# Fitting a minibinder to a Streptomyces anti-sigma factor antagonist

The surface covered by this binder is a patch of helices and loops on an anti-sigma factor antagonist from Streptomyces. Valine, leucine, isoleucine and threonine side chains lie there alongside a histidine and arginines.

The target sequence is: MIQPRPLTVDHTSDRRGTLLTLCGELDYEATGCVQEALRHVRLSAGERLVLDLSAVTFCDSNGVTLLVGAHRTARAQDADLAVTGLLPPVAKVLRITGLDTVLAVYGTPEEAFADVP

The starting binder, 84 residues long, is: SKEEIIAELKRLKKKIEENDYTPEEYKEVKVDIIEFFIELAQTSGDELFEGIFAIFREKFANYNLTKESLLDVLSEIIDFFENN

Here is the predicted structure of the unmutated complex.
Amino acid sequence: MIQPRPLTVDHTSDRRGTLLTLCGELDYEATGCVQEALRHVRLSAGERLVLDLSAVTFCDSNGVTLLVGAHRTARAQDADLAVTGLLPPVAKVLRITGLDTVLAVYGTPEEAFADVP
Amino acid sequence: SKEEIIAELKRLKKKIEENDYTPEEYKEVKVDIIEFFIELAQTSGDELFEGIFAIFREKFANYNLTKESLLDVLSEIIDFFENN
């Protein structure tokens, strides 16, 4: 009845960086979409890449690989990565892997941009 | 193979032992460790991924980004593979 929907990524500029709003499942099939969005991310040193994951309901090992890729994209431009809006299944995966001790975690994108180091 | 996994972990441990990194560099070392286990899970199945991280969850989630804590985690993981 309900058709599966592919993960979508919406790109928004902020004066302190870039917001990517993800919707769907962060898995192997999300790879192309996420990698394409990351190729268009342009950040100045000290800015922040923010991933709003509040509409992301699933994350497996491929999803963690994509989050590591996002982290490295930000670091290559002397910026950092923050994630926001973690739902319980995704939060569990980040905690199990220890990524939540590497990535900055906030409740909302506004909080993430307000706390740019 | 198990022997290759142990060898790679020992190589990483030795690299950390022989260097003094900045806090940002230790953060990237932690990312490298995470990526190593993700790649292992992708080749051996997500059950291994969850199993390994479940055994060491508290150490992965709570260890700080210092030379001593990273070496401790690596030593425990190496011991796990050597005895299992």
């Amino acid at each position: 009845m309900i058709q599966p929907r592919p993960l979508t990524v919406d790109h928004t500029s902020d004066r302190r960086g870039t917001l990517l709003t993800l919707c769907g499942e962060l898995d192997y099939e999300a790879t192309g979409c996420v990698q394409e969005a990351l190729r268009h991310v342009r950040l100045s040193a000290g800015e922040r890449l923010v991933l709003d994951l509040s509409a992301v309901t699933f994350c497996d090992s491929n999803g963690v690989t994509l989050l590591v890729g996002a982290h490295r994209t930000a670091r290559a431009q002397d910026a950092d990565l923050a994630v926001t809006g973690l739902l319980p299944p995704v939060a569990k995966v980040l905690r199990i892997t220890g990524l939540d001790t590497v990535l900055a975690v906030y409740g909302t994108p506004e909080e993430a941009f307000a706390d740019v180091p | 193979s198990k022997e290759e996994i142990i060898a790679e972990l020992k190589r990483l441990k030795k690299k950390i032992e022989e260097n003094d990194y900045t806090p940002e560099e230790y953060k990237e070392v932690k990312v490298d460790i995470i990526e190593f286990f993700i790649e292992l899970a992708q080749t051996s199945g997500d059950e291994l991924f969850e199993g390994i991280f479940a055994i060491f969850r508290e150490k992965f989630a709570n260890y700080n980004l210092t030379k001593e804590s990273l070496l401790d985690v690596l030593s425990e993981i190496i011991d796990f593979f050597e005895n299992n």

All structures and effects on binding described here come from computation, and none has been measured. Each design is made from the best one so far, called the reference, and compared with it. Mutations are always in the binder, and target residues are identified as such.

## Helix 2 and its neighbors in helix 3

Binder E35 forms a salt bridge with target R72, while binder F53 rests against target I96 and T97. What happens with E35→W and F53→Y? The result is a predicted loss, and the binder cannot be placed reliably. Tryptophan's bulk or tyrosine's hydroxyl could be responsible, but their effects are not separated.

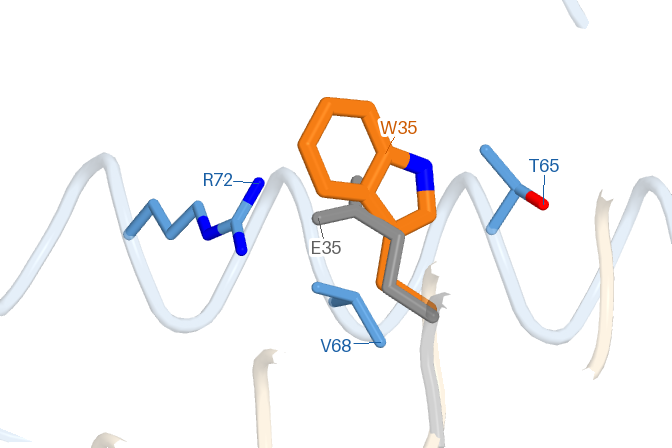
E35→W near target T65, V68 and R72, with the old side chain gray, the new one orange and target residues blue. These views use one predicted model apiece and draw its polar contacts as dashes; the text goes by what most predictions agree on, which may be fewer bonds.

How does the binder fare with K27→F, I34→H and F53→H, where the old side chains touch target V102, target T97 and L99, and target I96 and T97, respectively? It scores far below the reference, with no dependable binding arrangement. Polar histidines may suit these largely nonpolar contacts poorly, though the phenylalanine could also contribute.

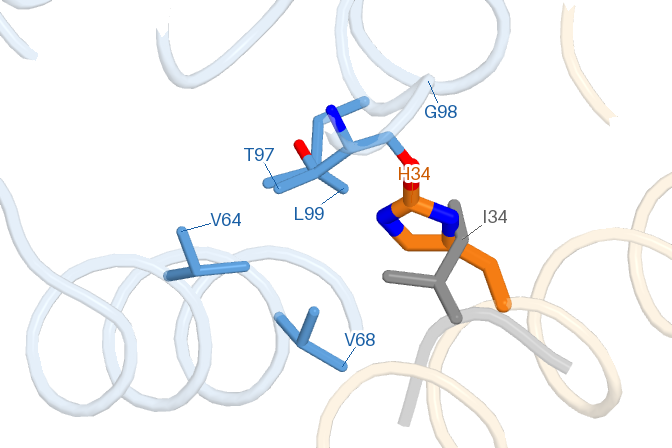
I34→H among target V64, V68, T97, G98 and L99.

Binder V31 sits against target V68, H71 and V102, whereas binder F49 has no steady partner. What follows from V31→K with F49→I? A large predicted loss follows, and the binder's position becomes uncertain. Burying a charge between valines is a plausible cause, although F49→I cannot be cleared.

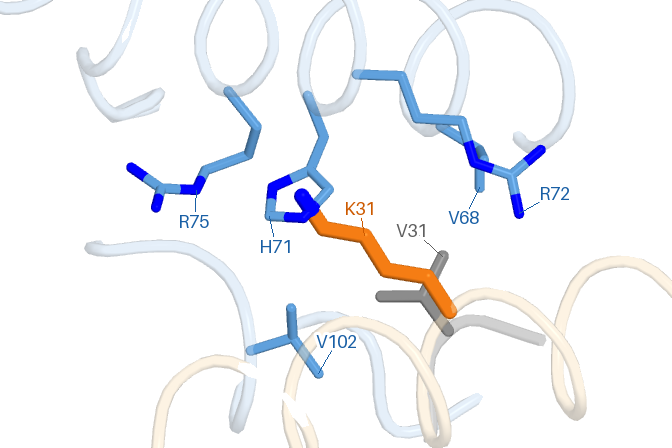
V31→K, laid onto the reference pose, with target V68, H71, R72 and V102.

## Along helix 2

Binder D32 also makes a salt bridge with target R72. Does D32→E, which lengthens the side chain by a carbon, matter? The design scores about level with the reference and is not kept. The glutamate only grazes target R72, and neighboring contacts shift, suggesting that this bridge is not decisive alone.

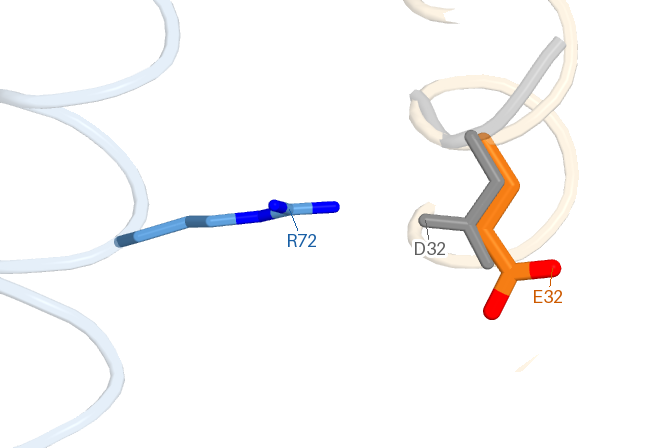
D32→E beside target R72.

Binder E28 lies against target H71 and hydrogen-bonds to it, and binder I38 touches target S61 and V64. What does shortening both, through E28→N and I38→V, do? The predicted effect is negative. N28 keeps the hydrogen bond but loses the packing, while V38 keeps both partners. The lost packing or charge at 28 may matter, but neither mutation is tested alone.

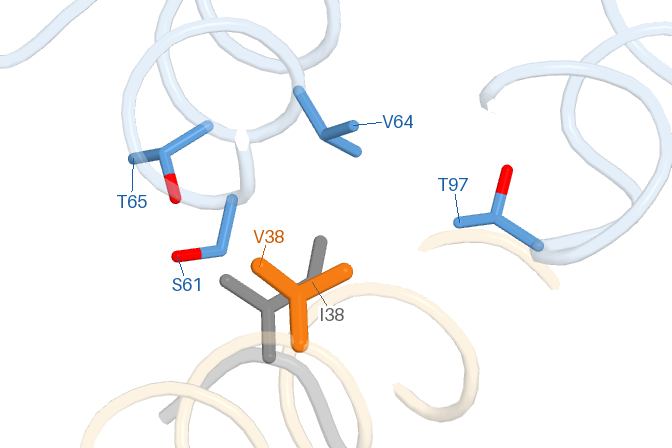
I38→V with target S61, V64, T65 and T97.

And what of E24→D, at a residue that only brushes target R75? The prediction is essentially unchanged, so the starting design remains the reference. Aspartate makes the same faint contact, as might be expected of a similar side chain at the periphery.

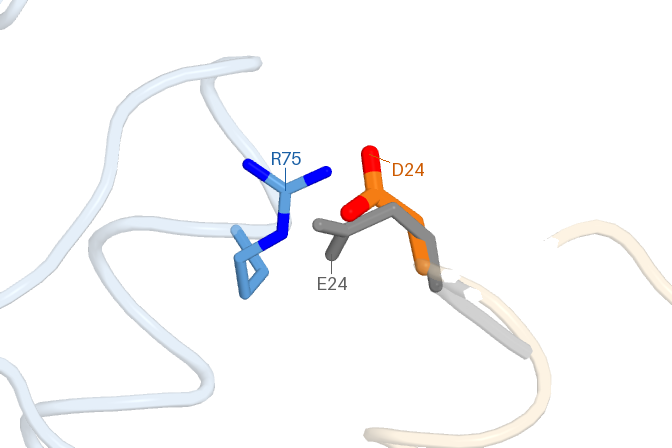
E24→D beside target R75.

What if I38→A leaves just a methyl group where isoleucine meets target S61 and V64? This brings a predicted gain and becomes the reference. Alanine still reaches both partners, and binder E35 now touches target V68. Binder Q42 settles against target S61, hydrogen-bonding to its backbone and giving up a bond to target N62. The small side chain probably lets the helix seat more closely.

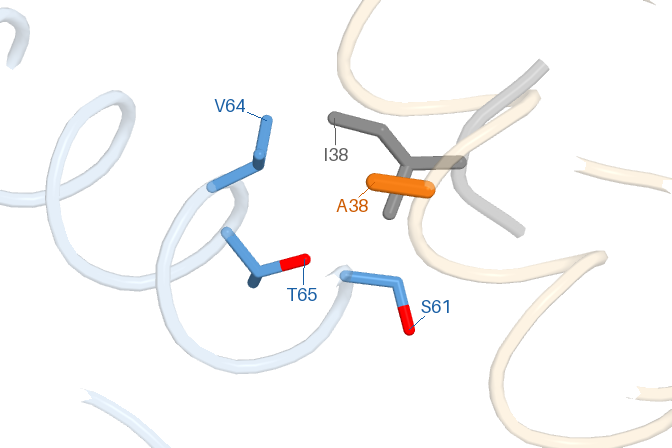
I38→A with target S61, V64 and T65.

Binder K27 touches target V102, binder K30 meets target G98 and V102 and hydrogen-bonds to target T101, and binder I34 covers target T97 and L99. How do K27→M, K30→T and I34→H fare together? The predicted loss is large, and no reliable complex emerges. Both designs containing H34 fall steeply, which casts suspicion on it without isolating it.

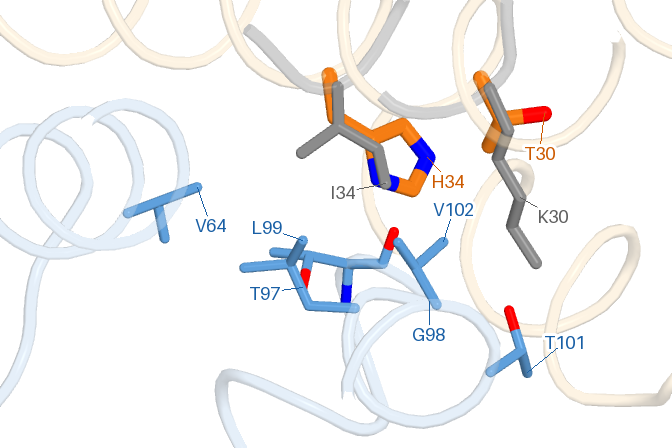
I34→H and K30→T, laid onto the reference pose, with target T97, L99, T101 and V102.

Binder A38 faces target S61 and V64. What does A38→L make of that space? It scores below the reference. Leucine additionally reaches target T65, but binder E35 loses its packing against target V68, as does binder Q42 against target S61. Those contacts arrived with alanine, which supports the idea that bulk here props the helix away.

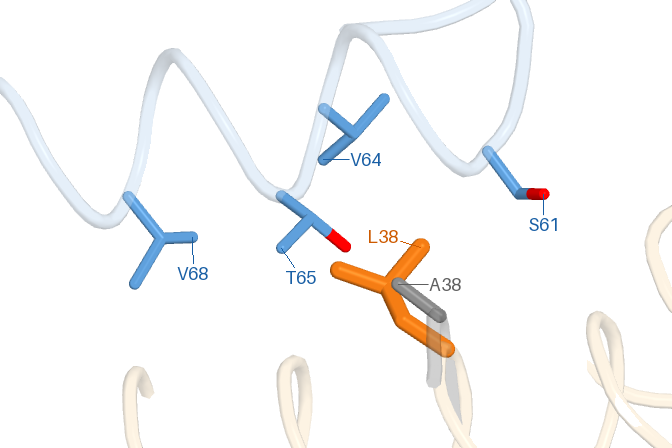
A38→L with target S61, V64, T65 and V68.

## Around target V68, H71 and R72

Binder E35 now touches target V68 as well as pairing with target R72. What comes of removing its charge with E35→L? The predicted effect is neutral, and the mutation is not retained. Leucine lies against target T65 and V68, while binder E28 picks up a salt bridge to target R72, perhaps offsetting the lost one.

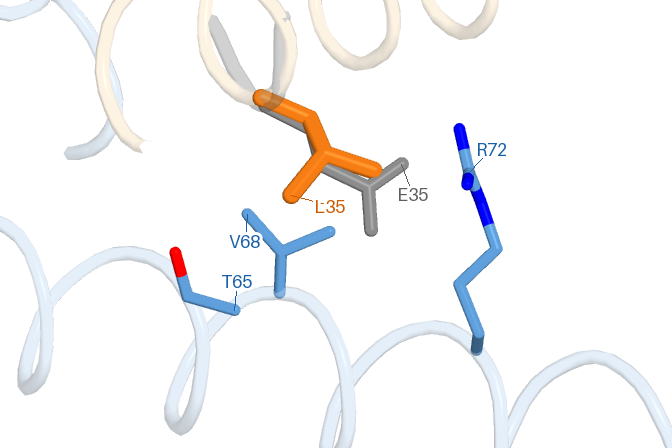
E35→L with target T65, V68 and R72.

What about V31→I, amid target V68, H71 and V102, together with A61→S, at a helix 3 position with no steady contact? This design scores above the reference, and both mutations carry forward. I31 keeps the same partners, and the binder's new serine lightly brushes target R95 and T101. Isoleucine may fill its site more fully, but the serine could share the credit.

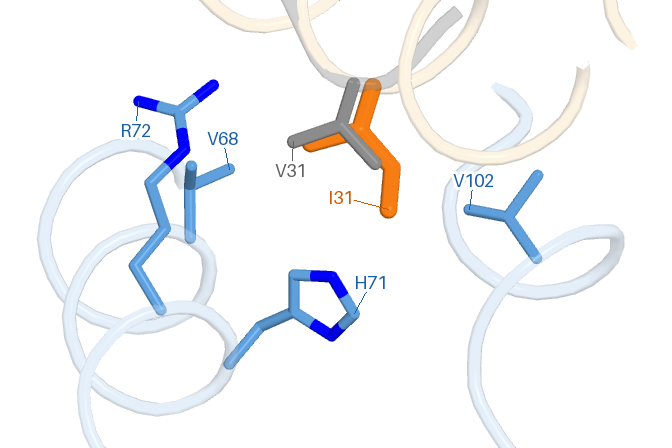
V31→I among target V68, H71, R72 and V102.

Binder E28 still packs and hydrogen-bonds with target H71. Binder Y63, in a loop, touches target T101 and bonds to the backbone of target D100. Where do E28→D and Y63→S lead? They lead to a predicted loss. D28 scarcely reaches target H71, and S63 retains only the contact with target T101, so either missing hydrogen bond could be the cause.

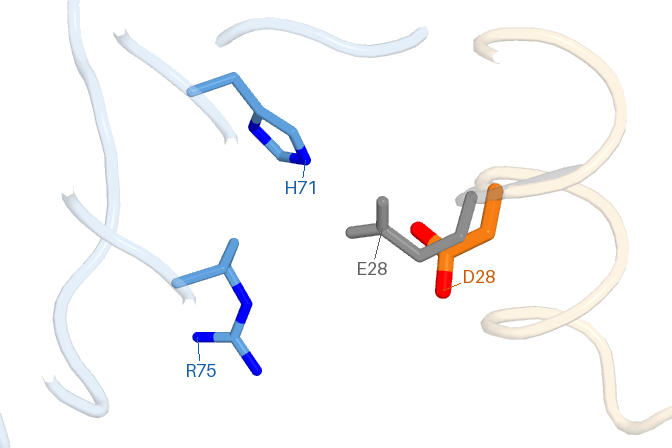
E28→D near target H71 and R75.

Binder D32 and E35 both pair with target R72, and the latter also touches target V68. How does D32→E combine with E35→G? The predicted effect is negative. E32 has no lasting contact, and G35 only skims target V68. Since earlier designs tolerate giving up either bridge, losing both may be the problem, as may glycine's poor packing.

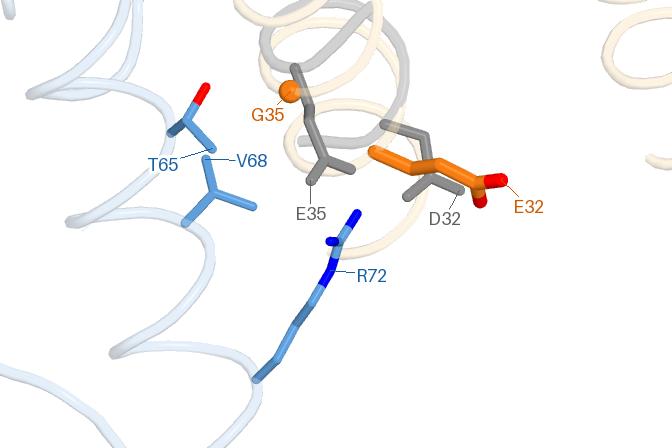
E35→G and D32→E with target T65, V68 and R72.

Suppose E28→D and E35→G come together, joined by V73→T in helix 4. The first changes the partner of target H71, the second that of target V68 and R72, and the third a residue with no steady contact. Which way does the prediction move? It shows a gain, and all three enter the reference. D28 hydrogen-bonds to target H71 and forms a salt bridge with target R75, G35 just grazes target V68, and T73 remains unengaged. The new bridge may help, but D28 and G35 each appear in a losing design too, so the contacts do not fully explain this result.

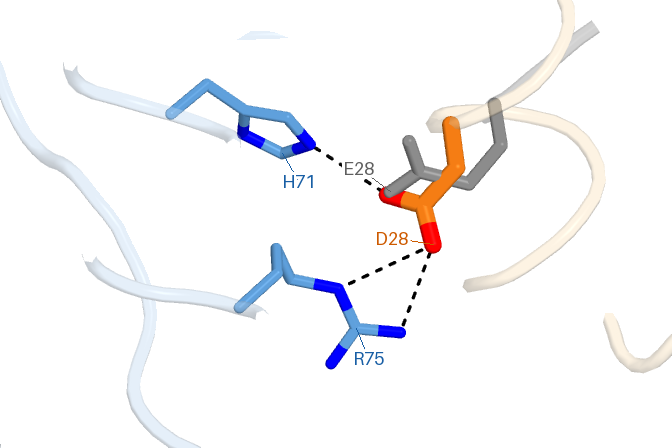
E28→D with target H71 and R75.

## The patch near target T97 and the rim near target R75

Binder I34 lies over target T97, G98 and L99. What does I34→M, an exchange of one nonpolar side chain for another, do? It scores far below the reference. Methionine keeps target G98 and L99 but loses target T97. Because this mutation stands alone, it suggests that the site needs isoleucine's branched shape as well as its hydrophobicity.

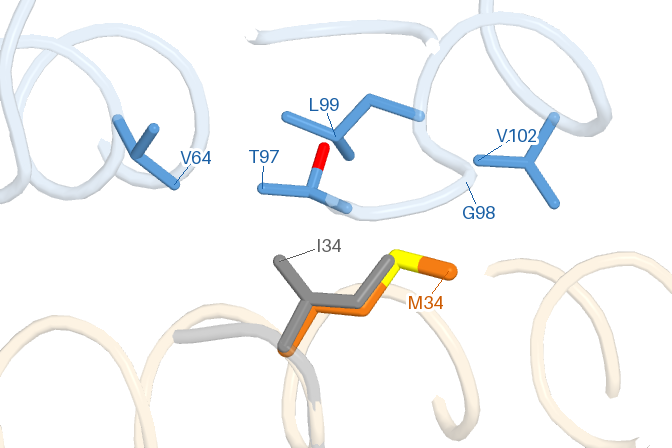
I34→M among target V64, T97, G98, L99 and V102.

Does reversing a charge with E24→R matter, given the glutamate's faint contact with target R75? There is no appreciable predicted change, and the reference stands. Arginine lies against target R75 and hydrogen-bonds to the backbone of target A79. Repulsion between the like charges may cancel the benefit of these contacts.

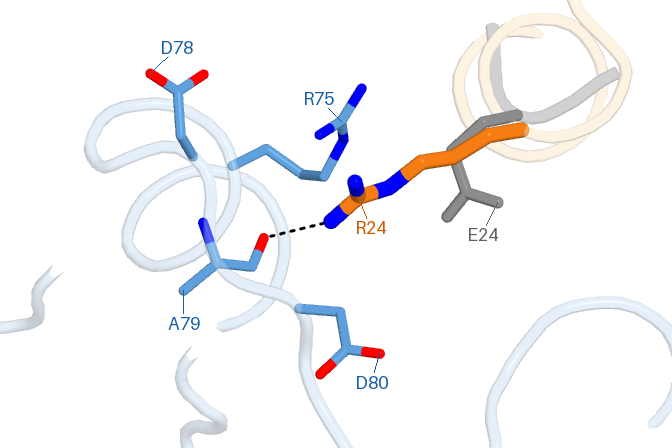
E24→R near target R75, D78, A79 and D80.

In helix 3, binder F53 covers target I96 and T97, while binder R57 now has no steady partner. What results from F53→V with R57→F? The predicted effect is strongly negative. V53 touches the same residues, and F57 meets target R95. Valine probably covers the patch less fully than an aromatic ring, although the change at 57 may also cost something.

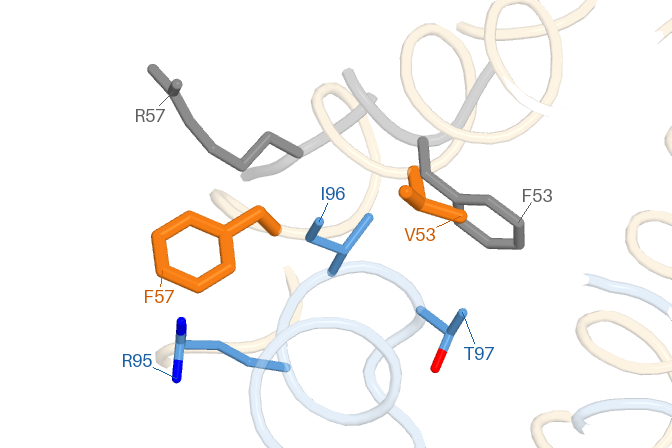
F53→V and R57→F with target R95, I96 and T97.

## The whole interface

The best design carries E28→D, V31→I, E35→G, I38→A, A61→S and V73→T. It scores far above the start, with a confidently predicted interface.

Its sequence is: SKEEIIAELKRLKKKIEENDYTPEEYKDVKIDIIGFFAELAQTSGDELFEGIFAIFREKFSNYNLTKESLLDTLSEIIDFFENN

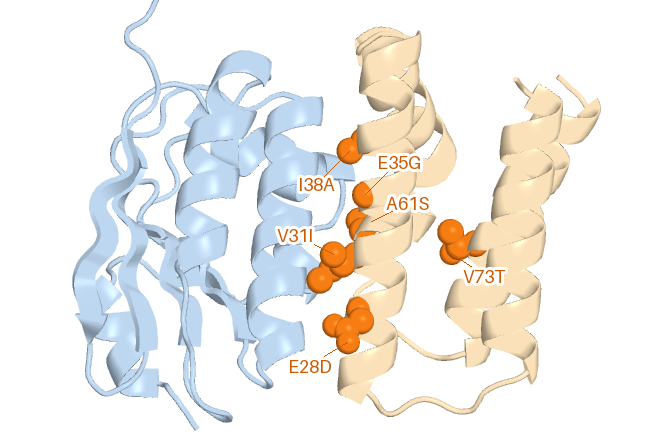
The final complex, with the target pale blue, the binder pale orange and side chains that differ from the start as orange spheres.

The predictions favor a closely fitted nonpolar center. The clearest preferences are isoleucine at binder position 34, over target T97, G98 and L99, and a small alanine at 38, against target V64. Combined mutations also point to isoleucine at 31, between target V68, H71 and V102, and phenylalanine at 53, over target I96 and T97.

Around this center, the favored design places acids at 28 and 32, facing target H71, R75 and R72, while binder K30 and Q42 hydrogen-bond to target T101 and T65, respectively. Binder position 24 is tolerant, and 35 need not be acidic while D32 remains. The predictions argue against methionine at 34 and leucine at 38 and, less directly, against lysine at 31, histidine at 34, replacing the phenylalanine at 53, or leaving target R72 without an acidic partner.